# Tuning a minibinder against a bacterial helix-turn-helix transcriptional regulator

The binder covered a basic patch on its target, a bacterial helix-turn-helix transcriptional regulator. Arginine, lysine and histidine side chains projected from the helices and loops there, among serines and an exposed valine.

Target sequence: MDLFEIAEMVRERREAMGLTQAELAERSGVSRVRISHLESGRVFDMSFGKLSALLDACGMSLRVADTRDARPVFEEIRRENEDDLPGLG

Starting binder, 92 residues: SSYEEEAKELAKDFPSPADIVAYMIDIAEDYAEMKGDIDFAKEFKRLMKAFVEARKNGDEEYEYEESSDSKVNKFFERSKLLLKIFEEQAAQ

Computed backbone of the complex, before any changes:
Amino acid sequence: MDLFEIAEMVRERREAMGLTQAELAERSGVSRVRISHLESGRVFDMSFGKLSALLDACGMSLRVADTRDARPVFEEIRRENEDDLPGLG
Amino acid sequence: SSYEEEAKELAKDFPSPADIVAYMIDIAEDYAEMKGDIDFAKEFKRLMKAFVEARKNGDEEYEYEESSDSKVNKFFERSKLLLKIFEEQAAQ
Repeated sequence: MDLFEIAEMVRERREAMGLTQAELAERSGVSRVRISHLESGRVFDMSFGKLSALLDACGMSLRVADTRDARPVFEEIRRENEDDLPGLG
Repeated sequence: SSYEEEAKELAKDFPSPADIVAYMIDIAEDYAEMKGDIDFAKEFKRLMKAFVEARKNGDEEYEYEESSDSKVNKFFERSKLLLKIFEEQAAQ
């Protein structure tokens, strides 16, 4: 997951909540113009603190997960877990 | 300068000077966190606060106490230039 994917999730959740970018700025403490740039794919780097605040205002959070658990894959449905493949050799 | 050309396009995205100040502070806080340099944001905010106060009082010749960190001073000059460009574009 990269910043552009997170930005898309933020925009979708903000719109689903009926929030304007200005209202999201007030809730998160991230500048309104910065949010506009993030959602339009113009932000290439953002601190974890700012990103976390933005996600929290949208009712979301980042979680640390084992990379072997982060694989929703077509084969995974049939074989349980793709992450086991590197360990299987 | 290459920043000046970028600033001319960037300035069009701001509805007000207050939005520019908030934007530049937000960027400085990001930089400070990513570099582990809390003094960067602190020094930048000190300069921006003095700048906003001087503008509010009409003190065009206020002399700022520069940071010992040249990157802070450079970012502060960039912020002032962006505001100047914004005001020039708004005055047309």

The binder's second helix ran across the patch, presenting acidic side chains to target R32, R34, S47 and K50 and a tyrosine to target V33. The end of its first helix reached target H37 and R42.

All structures came from a prediction model and all effects from its scoring of the interface, so nothing was measured. Each variant was built on the running best, initially the starting binder, and compared with it.

## Variant 1: E29Q

Binder E29, on the second helix, lay against target K50 and formed a salt bridge with it. The change to glutamine was predicted to be strongly deleterious and was dropped.

The model could not place this variant reliably on the target. Glutamine has nearly the shape of glutamate but no charge, which suggests that attraction to the lysine was what mattered.

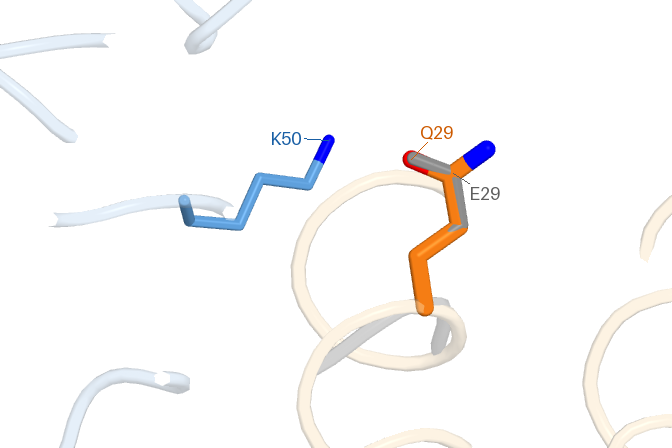
E29Q beside target K50, with the old side chain in gray, the new one in orange and the target residue in blue. Here and below, any dashes link polar atoms that lie close in one sampled model; the description keeps to bonds found in a majority of the models.

## Variant 2: L10S/D13E

On the binder's first helix, L10 grazed target H37, while D13 hydrogen-bonded to that histidine and formed a salt bridge with target R42. Together the changes were predicted to be neutral, and the running best stood.

Binder S10 made no lasting contact, but E13 kept the aspartate's interactions. The site apparently had room for a longer acid, and the leucine's glancing contact seemed dispensable. Elsewhere, binder D26 gained a hydrogen bond to target S31 and lost its packing against target K50.

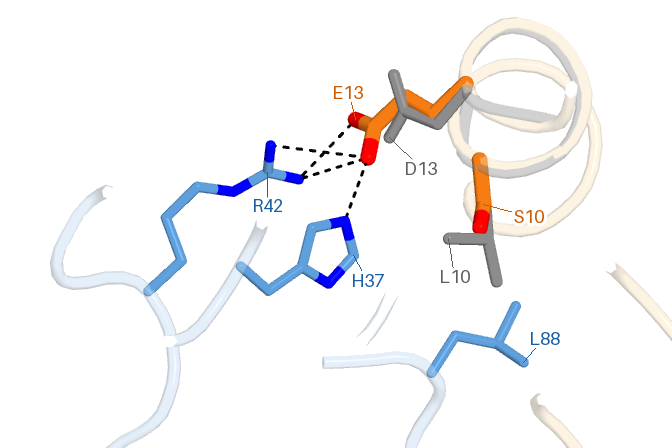
L10S/D13E with target H37, R42 and L88.

## Variant 3: D26E

Binder D26 sat midway along the second helix, nestled against target V30, S31 and K50 and salt-bridged to target R34 and K50. The glutamate variant underperformed in silico and was set aside.

No dependable binding arrangement emerged. Because the charge was unchanged, the likely problem was length: an extra methylene can push a carboxylate out of register with closely surrounding partners.

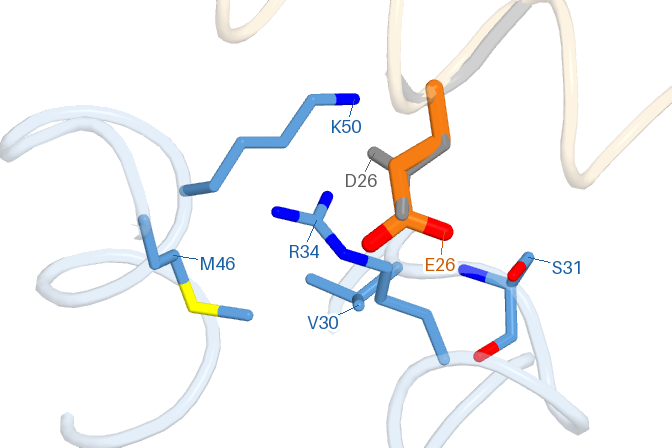
D26E among target V30, S31, R34, M46 and K50.

## Variant 4: E6K

This change reversed the charge of binder E6, a first-helix residue with no persistent target contact. It was computed to be favorable, and K6 entered the running best.

The lysine did not engage the target either. Binder D26 gained a hydrogen bond to target S31 and lost its packing against target K50, but the same had happened in the neutral variant 2. The contacts therefore did not explain the gain.

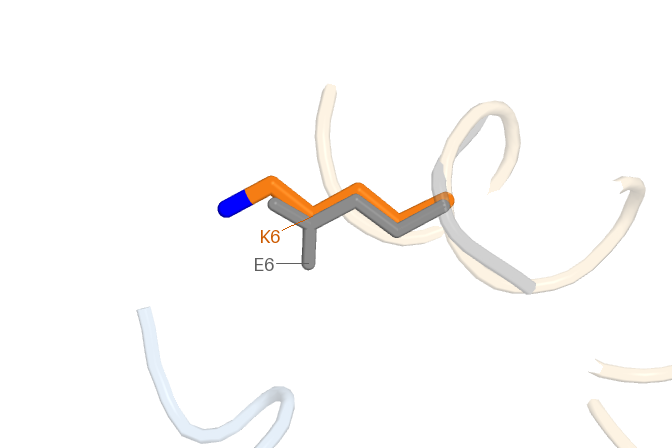
E6K on the binder, with no target residue near enough to be drawn.

## Variant 5: Y23N

Binder Y23, on the second helix, rested against target V33 and R34. Predicted affinity was far lower with asparagine, so the tyrosine stayed.

The modelled complex was too uncertain to show new contacts. A broad aromatic ring can cover both a valine and the hydrocarbon stem of an arginine, and the small, polar asparagine probably could not.

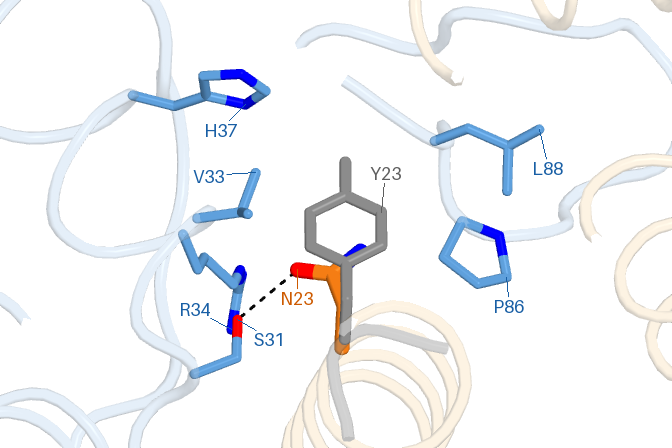
Y23N with target S31, V33, R34, H37, P86 and L88.

## Variant 6: I20V/I27L

Both isoleucines belonged to the binder's second helix: I20 had no regular partner on the target, while I27 leaned on target R34 and P86. The variant was superior by the score, and both changes were carried forward.

Binder V20 remained out of steady contact, and L27 touched target R34 but no longer P86. Leucine may have fitted the arginine better, and it generally suits helices better than isoleucine does. Neither change was tried alone, however, so the credit belonged to the pair.

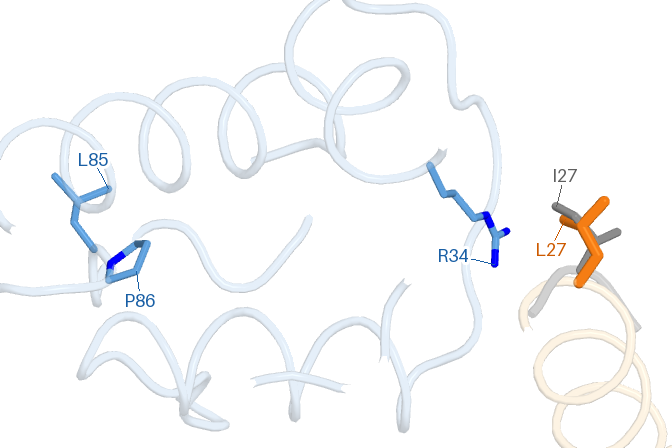
I27L with target R34, L85 and P86.

## Variant 7: D13A/E33L

Binder D13 engaged target H37 and R42. At the other end of the interface, second-helix E33 lay against target S47 and hydrogen-bonded to it and to the backbone of target G49. Replacing both acids was computed to be highly unfavorable, and neither change was kept.

Binder A13 only brushed target V33 and H37, while L33 touched target S47 and G49 without hydrogen bonding. Nonpolar contact seemed a poor substitute for the polar interactions, though the cost could not be divided between the sites.

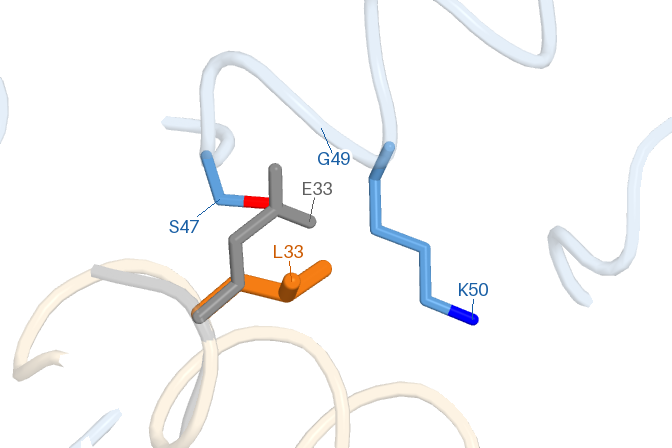
E33L beside target S47, G49 and K50.

## Variant 8: Y23Q/L27A

Binder Y23 covered target V33 and R34, and binder L27, a helical turn away, met the same arginine. This variant underperformed by a wide margin in silico and was discarded.

Its position on the target was unresolved. Both changes removed nonpolar surface, plausibly leaving the valine and arginine uncovered. Given variant 5, losing the tyrosine could have been enough by itself.

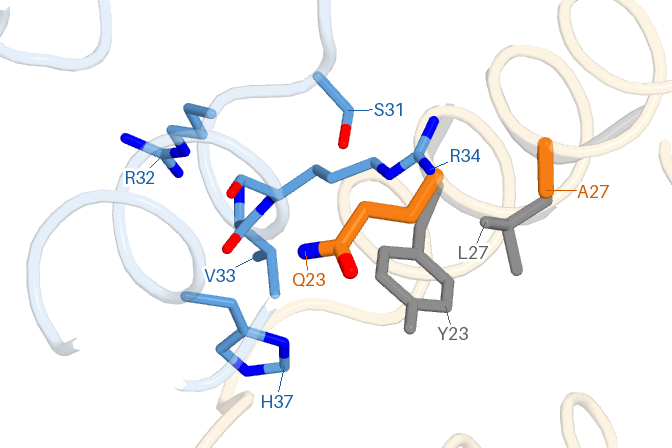
Y23Q/L27A with target S31, R32, V33, R34 and H37.

## Variant 9: D13E/F14M/D26N

Binder D13 paired with target H37 and R42, and F14, in the following loop, touched target V33. Binder D26 lay against target V30 and S31 and salt-bridged target R34 and K50. The combination was far inferior by the score and was not adopted.

Binder E13 and M14 preserved their predecessors' contacts. N26 stayed in place and hydrogen-bonded to the backbone of target G29 and S31, but the salt bridges disappeared, as did the packing of binder L27 and D30 against target R34. Since D13E had been tolerated in variant 2, the lost charge at position 26 was the likeliest cause, although F14M could have contributed.

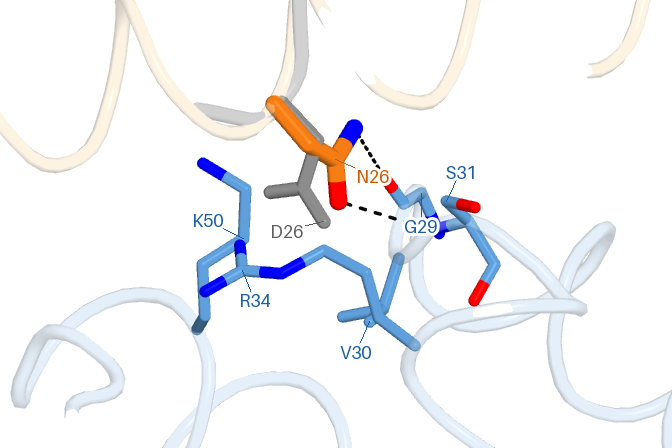
D26N among target G29, V30, S31, R34 and K50.

## Variant 10: P15L/M24R/K74L

Binder P15, in the loop between the first two helices, only skimmed target R32 and V33. Binder M24 and K74, on the second and fourth helices, made no sustained target contact. The trio was predicted to be beneficial and became part of the running best.

Binder L15 settled against target R32, while R24 and L74 stayed off the interface. The backbone of binder D13 gained a hydrogen bond to target R32, and binder Y23 lost its packing against target R34. Replacing the rigid proline may have let the loop fit more closely, but no variant isolated that change.

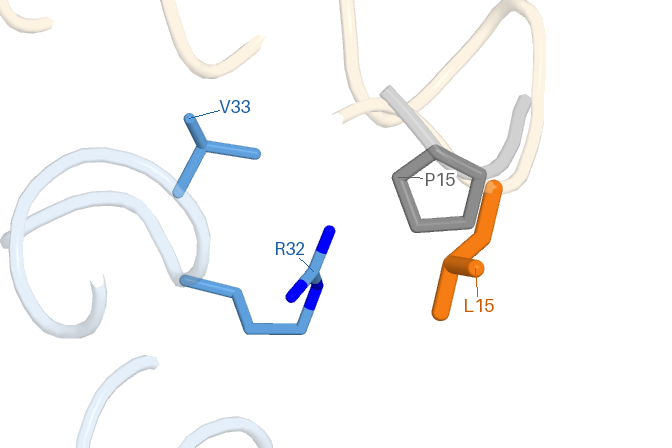
P15L beside target R32 and V33.

## Variant 11: D13G/L27D

Binder D13 now held target R32 through its backbone and target H37 and R42 through its side chain, while binder L27 rested on target R34. With both replaced, predicted affinity was much lower, and the running best was unchanged.

Binder G13 retained only the backbone hydrogen bond, and D27 formed a new salt bridge with target R34. That bridge apparently could not offset the lost contacts. Glycine may also have loosened the first helix, and the added acid may have been repelled by binder D26 and D30.

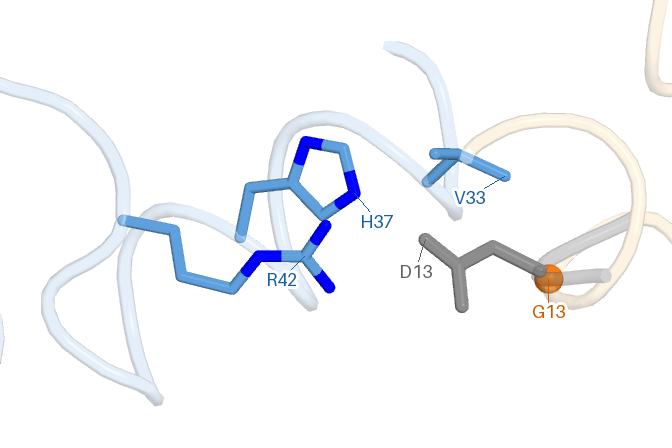
D13G with target V33, H37 and R42.

## Variant 12: D26E

In the current running best, binder D26 hydrogen-bonded to target S31, fitted against target V30, S31 and R34, and salt-bridged target R34 and K50. Lengthening it in this background was predicted to be severely deleterious, and aspartate was retained.

As in variant 3, the model found no convincing placement. The intervening changes had seemingly made no room for a longer acid.

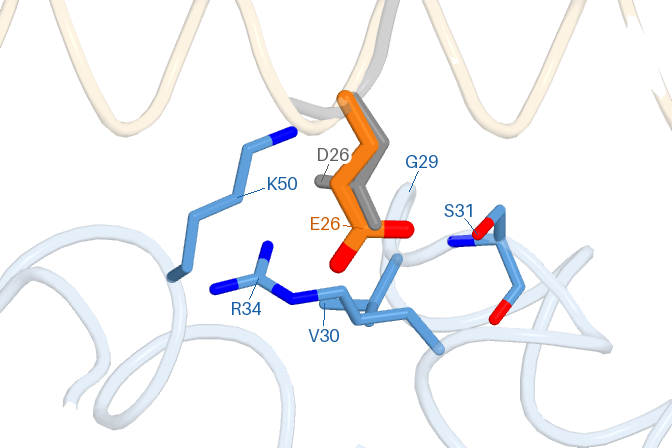
D26E among target G29, V30, S31, R34 and K50.

## Variant 13: D13Q/D19Y

Each of these binder aspartates paired with an arginine: D13 with target R42, alongside its hydrogen bonds to target R32 and H37, and second-helix D19 with target R32. The changes were computed to be very unfavorable and were left behind.

No trustworthy complex was predicted. Removing the counter-charges for both arginines was a plausible cause, though the bulk of tyrosine may also have interfered.

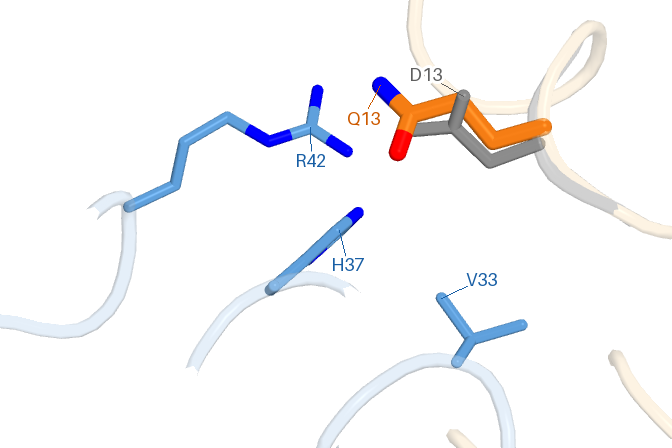
D13Q with target V33, H37 and R42.

## Variant 14: D26V/E29Y

Binder D26 and E29 both formed salt bridges with target K50, and D26 also engaged target V30, S31 and R34. In silico the variant underperformed badly, so both acids remained.

The model could not settle on how it docked. Neither valine nor tyrosine offers a negative charge, and the result fitted the suggestion from variants 1 and 9 that this stretch needed acids.

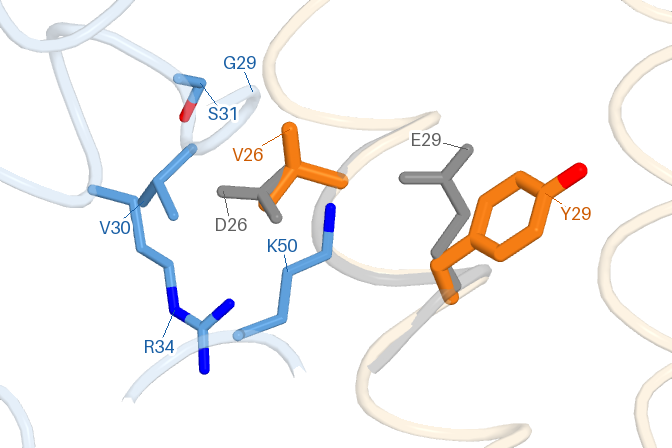
D26V/E29Y with target G29, V30, S31, R34 and K50.

## Variant 15: A22Y/D26S/D30E

Along the binder's second helix, A22 lightly touched target S31, and D26 bridged target R34 and K50. Binder D30 lay among target R34, M46, S47 and K50, salt-bridging the arginine and hydrogen-bonding to the serine. By the score this variant was greatly inferior, and it was rejected.

The binder shifted on the target: its Y22 met target M9, outside the original patch, while its S26 and E30 found no stable partners. Disrupting the central aspartates, adding a bulky ring nearby, or both probably displaced it.

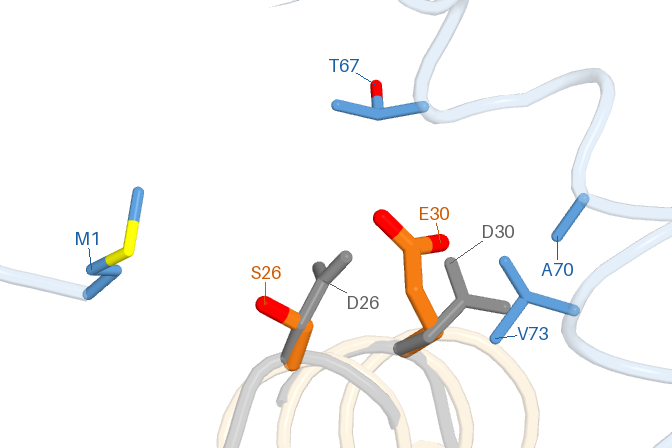
D26S/D30E with target M1, T67, A70 and V73.

## Variant 16: F14V

Binder F14 reached from the loop to rest on target V33. Predicted affinity was essentially unchanged with valine, and the running best kept phenylalanine.

Binder V14 made only faint contact with target R32, while binder D19 now lay against target V33. Either the ring had contributed little or the aspartate's new contact compensated for it.

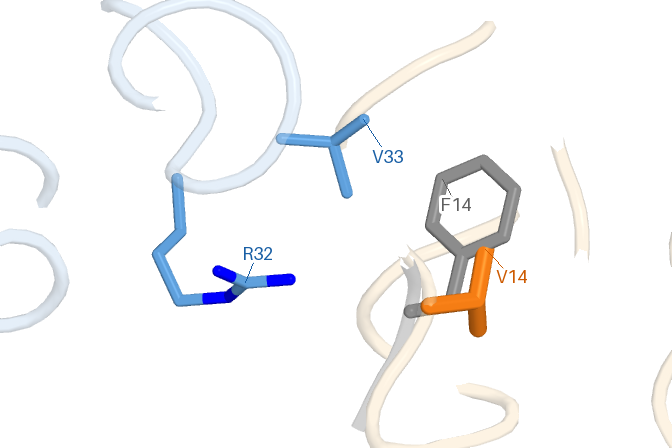
F14V beside target R32 and V33.

## The resulting design and what the target wants

The overall best was variant 10, which carried E6K/P15L/I20V/M24R/I27L/K74L. It far outperformed the starting binder in silico, and its interface was predicted with confidence.

Final sequence: SSYEEKAKELAKDFLSPADVVAYRIDLAEDYAEMKGDIDFAKEFKRLMKAFVEARKNGDEEYEYEESSDSKVNLFFERSKLLLKIFEEQAAQ

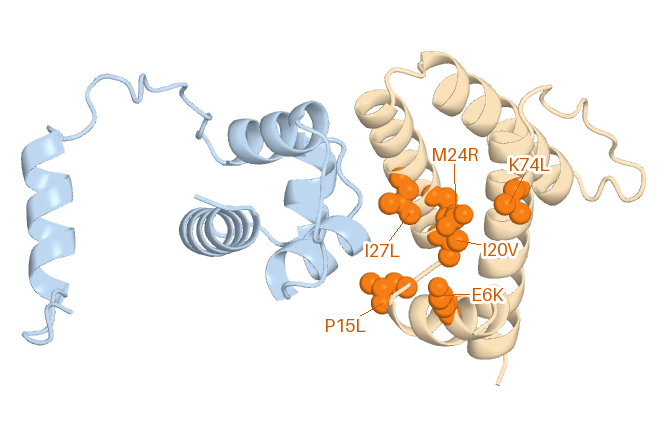
The whole final complex, with the target in pale blue, the binder in pale orange and the side chains that differ from the start as orange spheres.

The predictions favored an acidic helix face matched to the target's basic patch. The clearest cases were binder D26, a short acid between target R34 and K50, and binder E29, paired with target K50. Binder position 13 accepted either aspartate or glutamate opposite target H37 and R42. Binder D19 met target R32, D30 met target R34 and S47, and E33 met target S47 and G49, although these acids were only ever changed in combination.

Among the acids, the predictions favored a large ring at binder position 23, over target V33. Leucines at binder positions 15 and 27, against target R32 and R34 respectively, belonged to beneficial combinations, while position 14 tolerated a smaller hydrophobic residue. Every computed gain left the interface acids intact and altered only nonpolar contacts or residues off the interface.

The predictions argued against lengthening binder D26, neutralizing the acids that face the target's arginines and lysine, or exchanging binder Y23 for a small polar side chain.